# Interface mutations in a minibinder against a bacterial calcium-binding protein

The binder covered a surface of a bacterial calcium-binding protein comprising a serine-containing loop, neighbouring β-strands and an acidic helical patch.

Target sequence: MGWYYYLEDNLAFPCKAKCTAKRSISPLKVGEIVEVTGMAPEEECMHEMFVEIQWKKQKLAVPLSQLKGISVTDETKQAIEDWHYWVSMGYQF

Starting binder, 69 residues: SRLYELAAARRPPEVEEAAREIVRELMGEVLSVRVRRIREDKRERIFLTLNVIDEDGEPVRVILIVPPN

Backbone model:
């Protein structure tokens, strides 16, 4: 099963999320709350998963790994946690 | 949007200036802009990869999704 399609099928959009980590490929600051509107295109997800967010009247693609869902469905919560776990393991091999 | 039309017309200097105006109001100073065209579900989407220096002087890469009209 490909991670992109698993996440696309199990993340319910739109949803609110909180930035929990600073990344050099994102302008988000820790604590910032954003609306997540979908998966970024698969082409953007070749090295890690990106999601589309609404931010300051703009739409951005940012790493899913820096986000935690707020009041999301159990299905969405589990999918985000699975990706976080995978990311933590992937760097060990 | 004006940004979408400029990027679709392949006007790099105008795209860069429009992106600088947006980013200047939101985060910091733009160092470079790269236009990326992505085909998704029979549509062409335009993404800008922006290299910026934020207010703290830190380099940040931002992926801006250009809304279609």
């Amino acid at each position: 099963m490909g991670w992109y399609y698993y996440l696309e099928d199990n993340l319910a959009f739109p949803c609110k999320a909180k930035c929990t980590a600073k990344r050099s490929i994102s302008p988000l600051k820790v604590g910032e709350i954003v609306e997540v509107t979908g998966m970024a295109p698969e082409e953007e997800c070749m090295h890690e998963m990106f999601v589309e967010i609404q931010w300051k009247k703009q739409k951005l693609a940012v790493p899913l790994s820096q986000l935690k869902g707020i009041s999301v469905t159990d299905e969405t919560k589990q999918a985000i946690e699975d990706w976080h776990y995978w990311v933590s393991m992937g760097y060990q091999f | 949007s004006r940004l979408y039309e400029l990027a679709a017309a392949r006007r790099p200097p105008e795209v860069e200036e429009a992106a600088r105006e947006i980013v200047r109001e939101l985060m910091g100073e733009v160092l470079s802009v790269r236009v990326r065209r992505i085909r998704e579900d029979k549509r062409e989407r335009i993404f800008l990869t922006l290299n910026v220096i934020d207010e703290d002087g830190e380099p940040v890469r931002v992926i801006l999704i250009v809304p279609p009209n």

All structures and outcomes described here were computed, not measured. The binder's third strand formed backbone hydrogen bonds with target Ser24, Ser26, Lys59 and Ala61. Its second helix lay against target Pro27, Trp55, Lys56 and Gln58, while its first two strands faced target Pro41, Glu43, Glu44 and Glu52.

Each variant was made from and compared with the template, the best design at that point, which changed only where stated. Residues belong to the binder unless assigned to the target.

## The paired strand and adjoining helix

Val62, which contacted target Pro27 and Leu60, was mutated to Tyr. The change was predicted to be neutral. Tyrosine touched target Pro27 and Trp55, while Met27 lost both, suggesting that contacts had merely been redistributed.

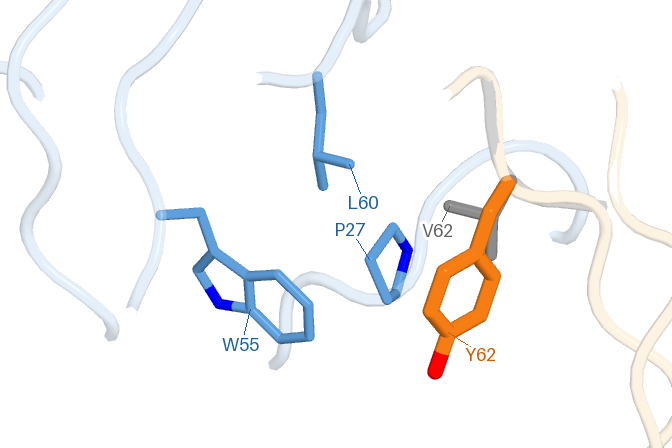
Val62 to Tyr, with the old side chain gray, the new one orange and target Pro27, Trp55 and Leu60 blue. Each close-up shows one of several predicted models, with close polar atoms joined by dashes; the description keeps to bonds found in a majority of the models.

Glu40 to Asp was combined with Ile65 to Phe. Glu40 had grazed target Pro41, and Ile65 had nestled among target Glu52, Lys59, Leu60 and Ala61. The variant underperformed in silico. Asp40 had no stable contact, whereas Phe65 retained isoleucine's partners and added target Ala40 and Pro41. The contacts did not readily explain the decline.

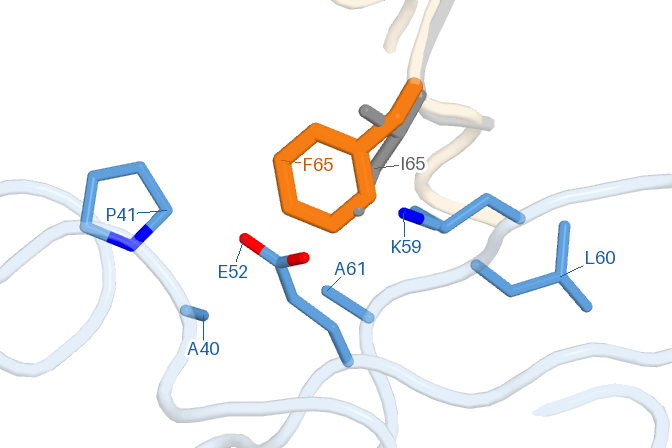
Ile65 to Phe among target Ala40, Pro41, Glu52, Lys59, Leu60 and Ala61.

Met27 to Ile altered a second-helix residue that rested against target Pro27 and Trp55. This mutation was predicted to improve binding and entered the template. Isoleucine touched the same two residues, so the benefit may have come from a less flexible side chain rather than additional contact.

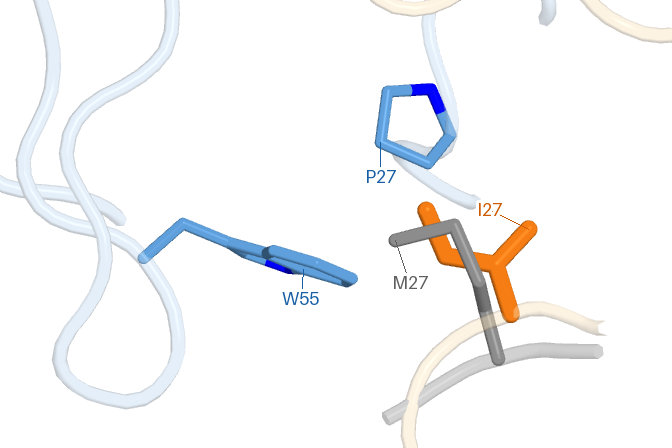
Met27 to Ile beside target Pro27 and Trp55.

## The acidic patch and serine loop

On the second strand, Arg45 formed a salt bridge with target Glu52 but lay near the like charge of target Lys59. Arg45 to Glu scored below the template. Glutamate reversed the arrangement, pairing with target Lys59 while approaching target Glu52. A positive charge probably suited this largely acidic neighbourhood better.

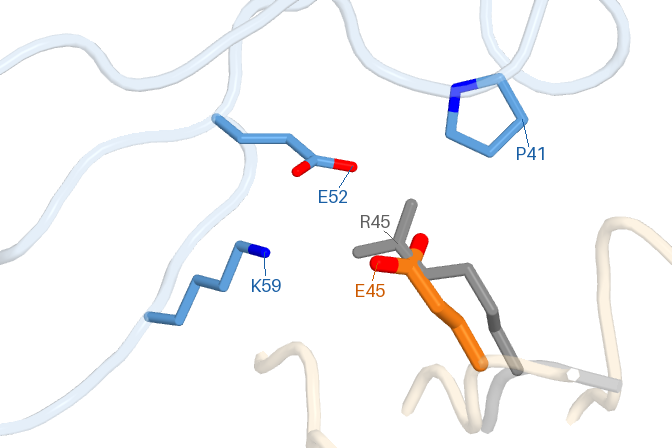
Arg45 to Glu near target Pro41, Glu52 and Lys59.

Arg61 to Gln changed a third-strand residue that touched target Ile25 and shared backbone hydrogen bonds with target Ser24 and Ser26. The predicted effect was neutral. Glutamine preserved these interactions, consistent with pairing that relied mainly on the backbone.

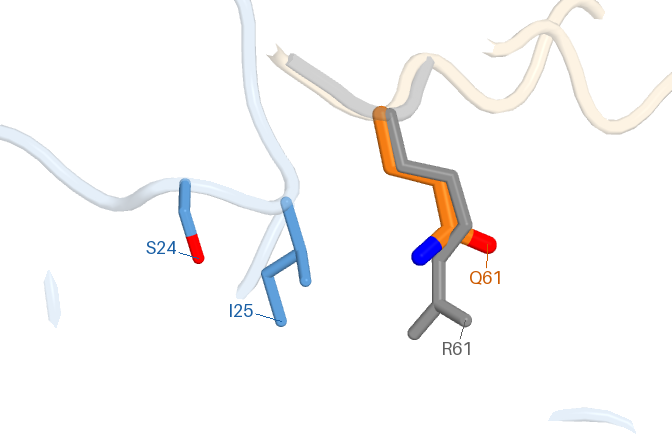
Arg61 to Gln beside target Ser24 and Ile25.

Phe47, whose ring extended from the second strand onto target Pro41 and Glu44, was mutated to Glu. This was predicted to be strongly deleterious. Glu47 lost the proline contact and sat close to target Glu44, probably exchanging favourable nonpolar packing for charge repulsion.

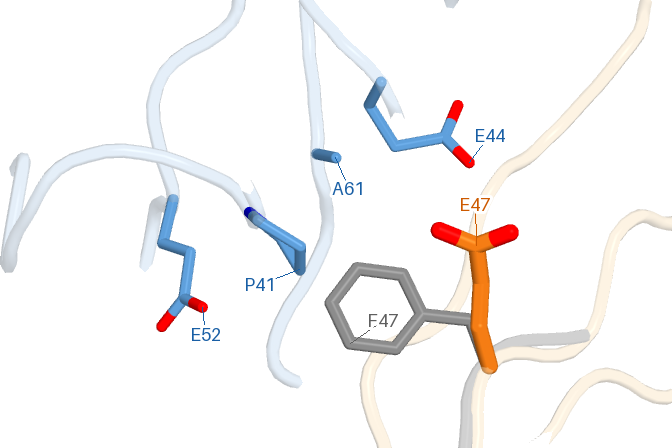
Phe47 to Glu near target Pro41, Glu44, Glu52 and Ala61.

Arg36 to Glu and Glu40 to Arg were introduced together on the first strand. Arg36 had formed a salt bridge with target Glu44, while Glu40 had only brushed target Pro41. The variant outperformed the template in silico and replaced it. Neither new residue held a stable target contact, but Arg37 took over the salt bridge. Leu26 gained a backbone hydrogen bond to target Lys56, and Ile27 lost its target contacts. The benefit therefore appeared indirect and could not be assigned to either mutation.

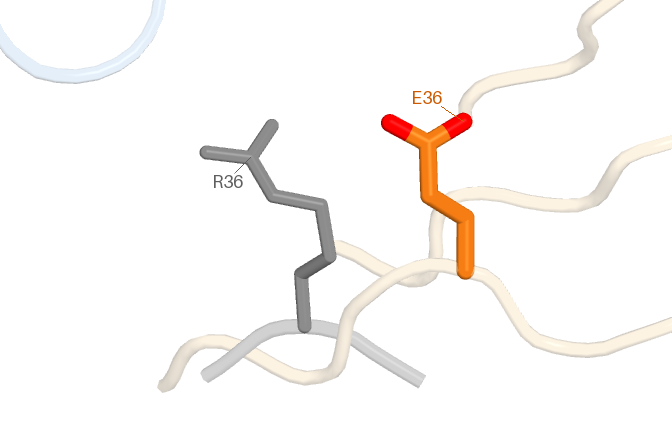
Arg36 to Glu, with the old binder overlaid on the new pose and no target residue near enough to draw.

Phe47 to Leu was paired with Leu64 to Phe. The original residues contacted target Pro41 and Glu44, and target Leu60, respectively. Together, the mutations were predicted to impair binding severely. Both positions kept their partners and Phe64 added target Gln58, but the Arg37 salt bridge and Leu26 hydrogen bond disappeared. Altered side-chain shapes may have changed how the binder was seated.

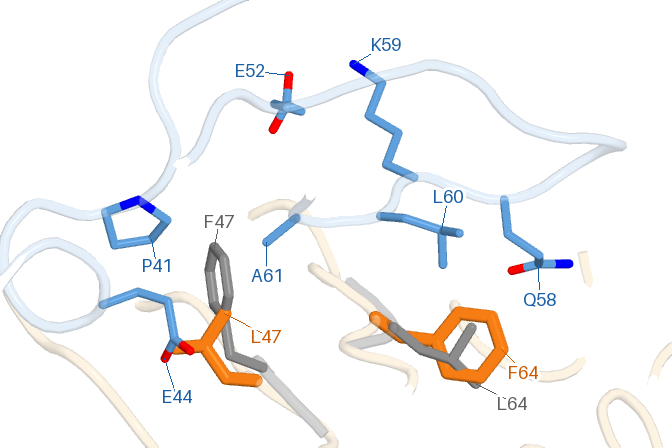
Phe47 to Leu and Leu64 to Phe, with target residues including Pro41, Glu44, Gln58 and Leu60.

Arg61 to Asn shortened the residue that lay along target Ser24, Ile25 and Ser26. It scored about level with the template. The backbone bonds and packing persisted, again suggesting that arginine's length and charge were dispensable here.

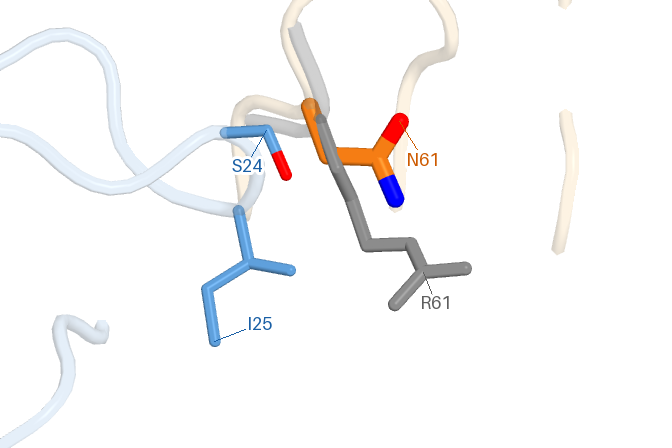
Arg61 to Asn beside target Ser24 and Ile25.

Another variant carried Arg45 to Tyr, at the salt bridge to target Glu52, and Val60 to Thr, at a contact with target Ser26. It scored far below the template. Thr60 hydrogen-bonded to the backbone of target Ser24 and Ser26, but Tyr45 scarcely reached target Glu52, and Arg37 parted from target Glu44. The lost salt bridges plausibly outweighed the new hydrogen bonds.

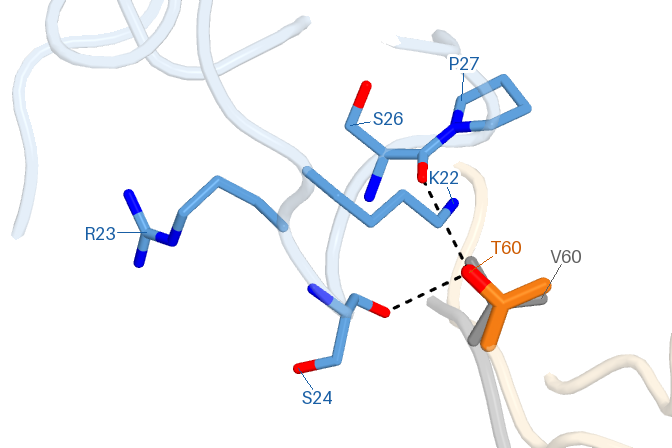
Val60 to Thr beside target Lys22, Arg23, Ser24, Ser26 and Pro27.

Val30 to Pro, in a loop without stable target contact, accompanied Arg61 to Gln, opposite target Ser24, Ile25 and Ser26. The pair was predicted to be beneficial and was carried forward in the template. Pro30 made no stable contact either, and Gln61 kept arginine's interactions. Because the glutamine alone had been neutral on an earlier template, loop stiffening by proline was a possible explanation, although Pro30 was not tested separately.

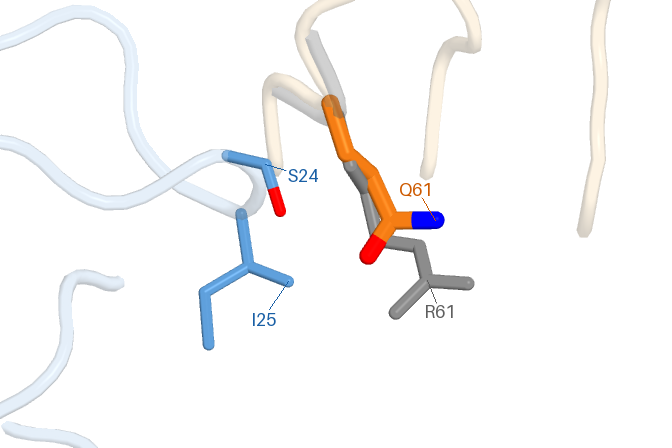
Arg61 to Gln alongside target Ser24 and Ile25.

## The target's strand edge and surrounding surface

Leu64 to Val and Ile65 to Met changed adjacent third-strand residues. Both had touched target Leu60, and Ile65 also met target Glu52, Lys59 and Ala61. The variant underperformed markedly in silico. Val64 kept its contact, but Met65 lost target Leu60 and Ala61 despite retaining the backbone bond to target Lys59. An unbranched chain may have filled this site less well.

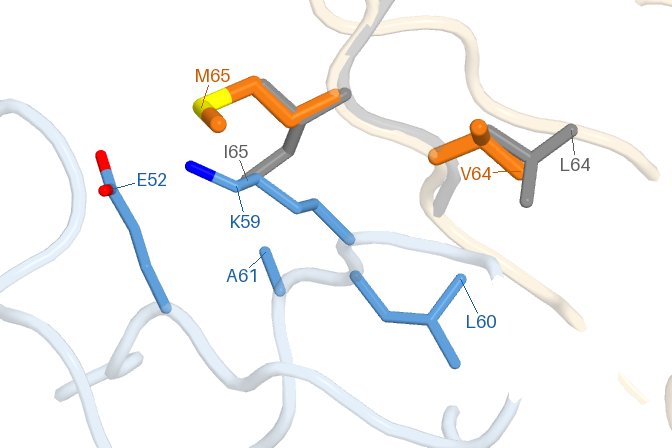
Leu64 to Val and Ile65 to Met against target Glu52, Lys59, Leu60 and Ala61.

Phe47 to Asp replaced the ring over target Pro41 and Glu44, while Ile65 to Tyr enlarged the residue beside target Glu52 and Lys59 through Ala61. The combination was predicted to diminish binding greatly. Tyr65 kept those contacts and hydrogen-bonded to target Glu44, but Asp47 lost its packing and placed a negative charge near that same glutamate. The resemblance to Glu47 implicated the aspartate without isolating its effect.

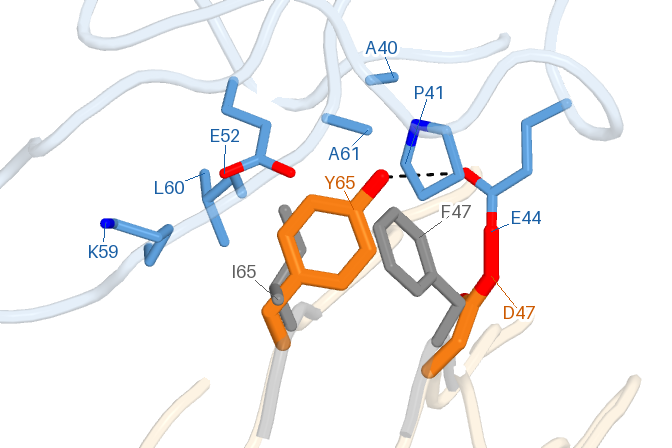
Phe47 to Asp and Ile65 to Tyr, with target residues including Pro41, Glu44, Glu52 and Lys59.

Val60 to Gln was tested with Ile65 to Trp. Valine had rested on target Ser26, and isoleucine on target Glu52 and Lys59 through Ala61. This variant fell far below the template in silico. Gln60 only skimmed the target loop, Trp65 lacked the contact with target Ala61, and Phe47 separated from target Glu44. The indole may have been too bulky, although the glutamine could also have contributed.

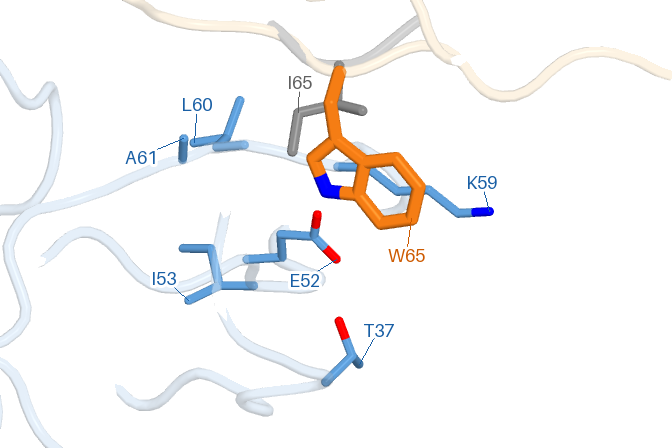
Ile65 to Trp among target Thr37, Glu52, Ile53, Lys59, Leu60 and Ala61.

Lys42 to Gly and Phe47 to Val changed, respectively, a loop residue salt-bridged to target Glu43 and the ring contacting target Pro41 and Glu44. The predicted effect was strongly deleterious. Neither replacement held a stable contact, the binder shifted, and Arg37 and Arg39 lost their salt bridges to target Glu44. Shortening both side chains probably loosened this side of the interface.

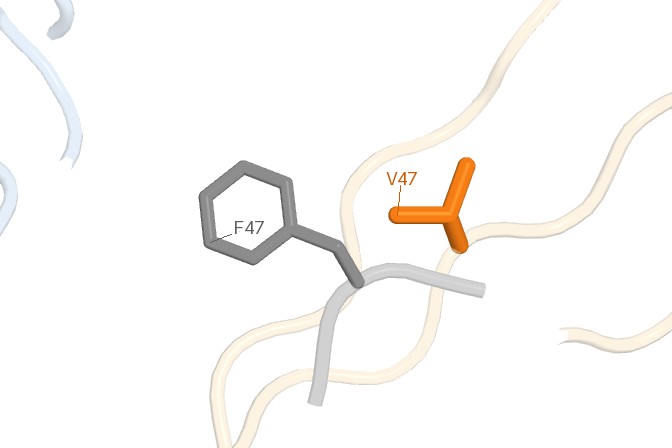
Phe47 to Val, with the old binder superimposed on the new pose and no target residue within drawing range.

Leu64, which lay against target Leu60, was mutated to Thr. The mutation was predicted to impair binding. Thr64 instead touched target Ala61 and bonded to its backbone, while Val62 took over target Ser24 and Ile25 from Gln61. This suggested that strand pairing had slipped by a residue once the nonpolar leucine was gone.

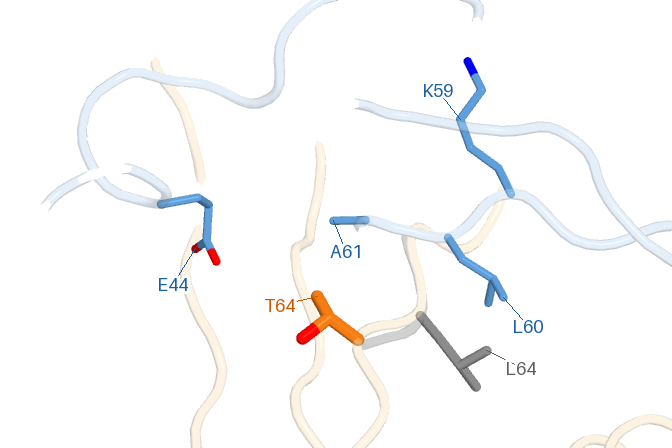
Leu64 to Thr near target Glu44, Lys59, Leu60 and Ala61.

Arg39 to Lys was combined with Gln61 to Tyr. Arg39 had leaned against target Glu44 in a salt bridge, and Gln61 had run alongside target Ser24 through Ser26. The variant scored far below the template. Lys39 kept the bridge, but the pose shifted: Tyr61 met target Pro27, Val62 assumed the backbone bonds to the loop, and Arg45 lost target Glu52. The aromatic ring may have favoured a different strand alignment, though neither mutation was tested alone.

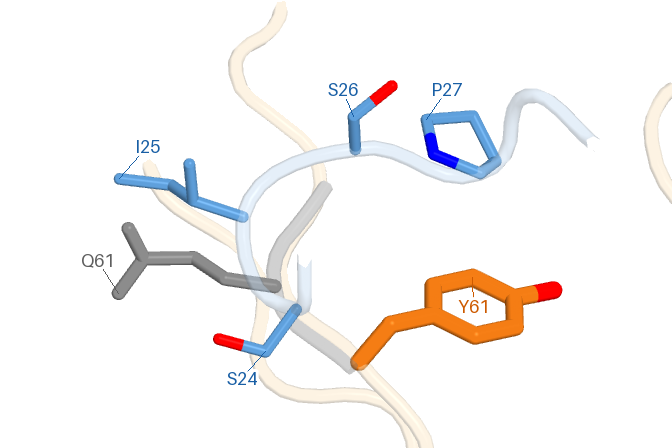
Gln61 to Tyr beside target Ser24, Ile25, Ser26 and Pro27.

Arg39 to Tyr and Ile65 to Gln altered a salt-bridge partner of target Glu44 and the residue contacting target Glu52 and Lys59 through Ala61. Binding was predicted to diminish sharply. Tyr39 touched target Pro41 and hydrogen-bonded to target Glu43, while Gln65 retained only target Lys59. Losing both a charge pair and nonpolar packing was the likely cost.

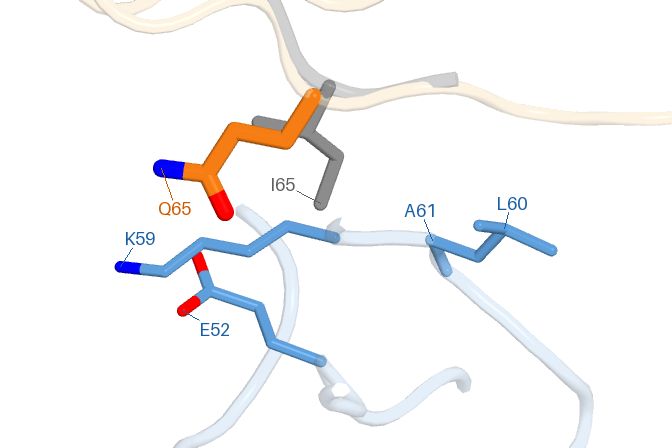
Ile65 to Gln near target Glu52, Lys59, Leu60 and Ala61.

Phe47 to Tyr, over target Pro41 and Glu44, was paired with Gln61 to Arg, along target Ser24 through Ser26. The pair was predicted to be neutral. Tyr47 kept the ring contacts, added target Ala40 and Ala61, and hydrogen-bonded to target Glu52; Arg61 preserved the loop pairing. Retaining an aromatic ring probably explained the tolerance, although the extra contacts brought no evident net gain.

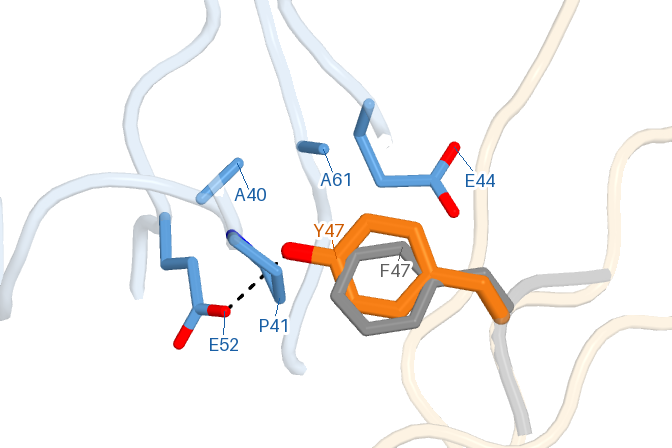
Phe47 to Tyr among target Ala40, Pro41, Glu44, Glu52 and Ala61.

## The interface as a whole

The best design carried Met27 to Ile, Val30 to Pro, Arg36 to Glu, Glu40 to Arg and Arg61 to Gln. It far outperformed the starting binder in silico, and its interface was predicted with confidence.

Final binder sequence: SRLYELAAARRPPEVEEAAREIVRELIGEPLSVRVERIRRDKRERIFLTLNVIDEDGEPVQVILIVPPN

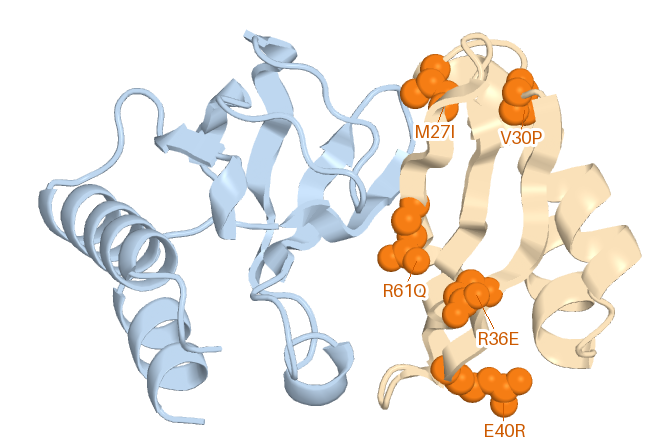
The final complex, with the target pale blue, the binder pale orange and side chains differing from the start as orange spheres.

The predictions favoured a binder strand whose backbone paired with target Ser24 and Ser26 through position 61, target Ala61 through position 63, and target Lys59 through position 65. Aliphatic side chains at positions 60 and 62 through 65 supplied packing, supported by Leu26 against target Trp55 and its neighbours. Position 62 also tolerated Tyr, position 61 accepted Arg, Gln or Asn, and Ile was preferred to Met at position 27. Over target Pro41 and Glu44, the models favoured Phe or Tyr at position 47, surrounded by positive charges: Arg37 and Arg39 for target Glu44, Lys42 for target Glu43, and Arg45 for target Glu52.

The clearest changes to avoid, according to the predictions, were acidic residues at positions 45 and 47 and Thr at position 64. Every variant that replaced Ile65 or Val60, put an aliphatic residue at position 47 or put Tyr at position 61 also underperformed, although each carried a second mutation that may have shared responsibility.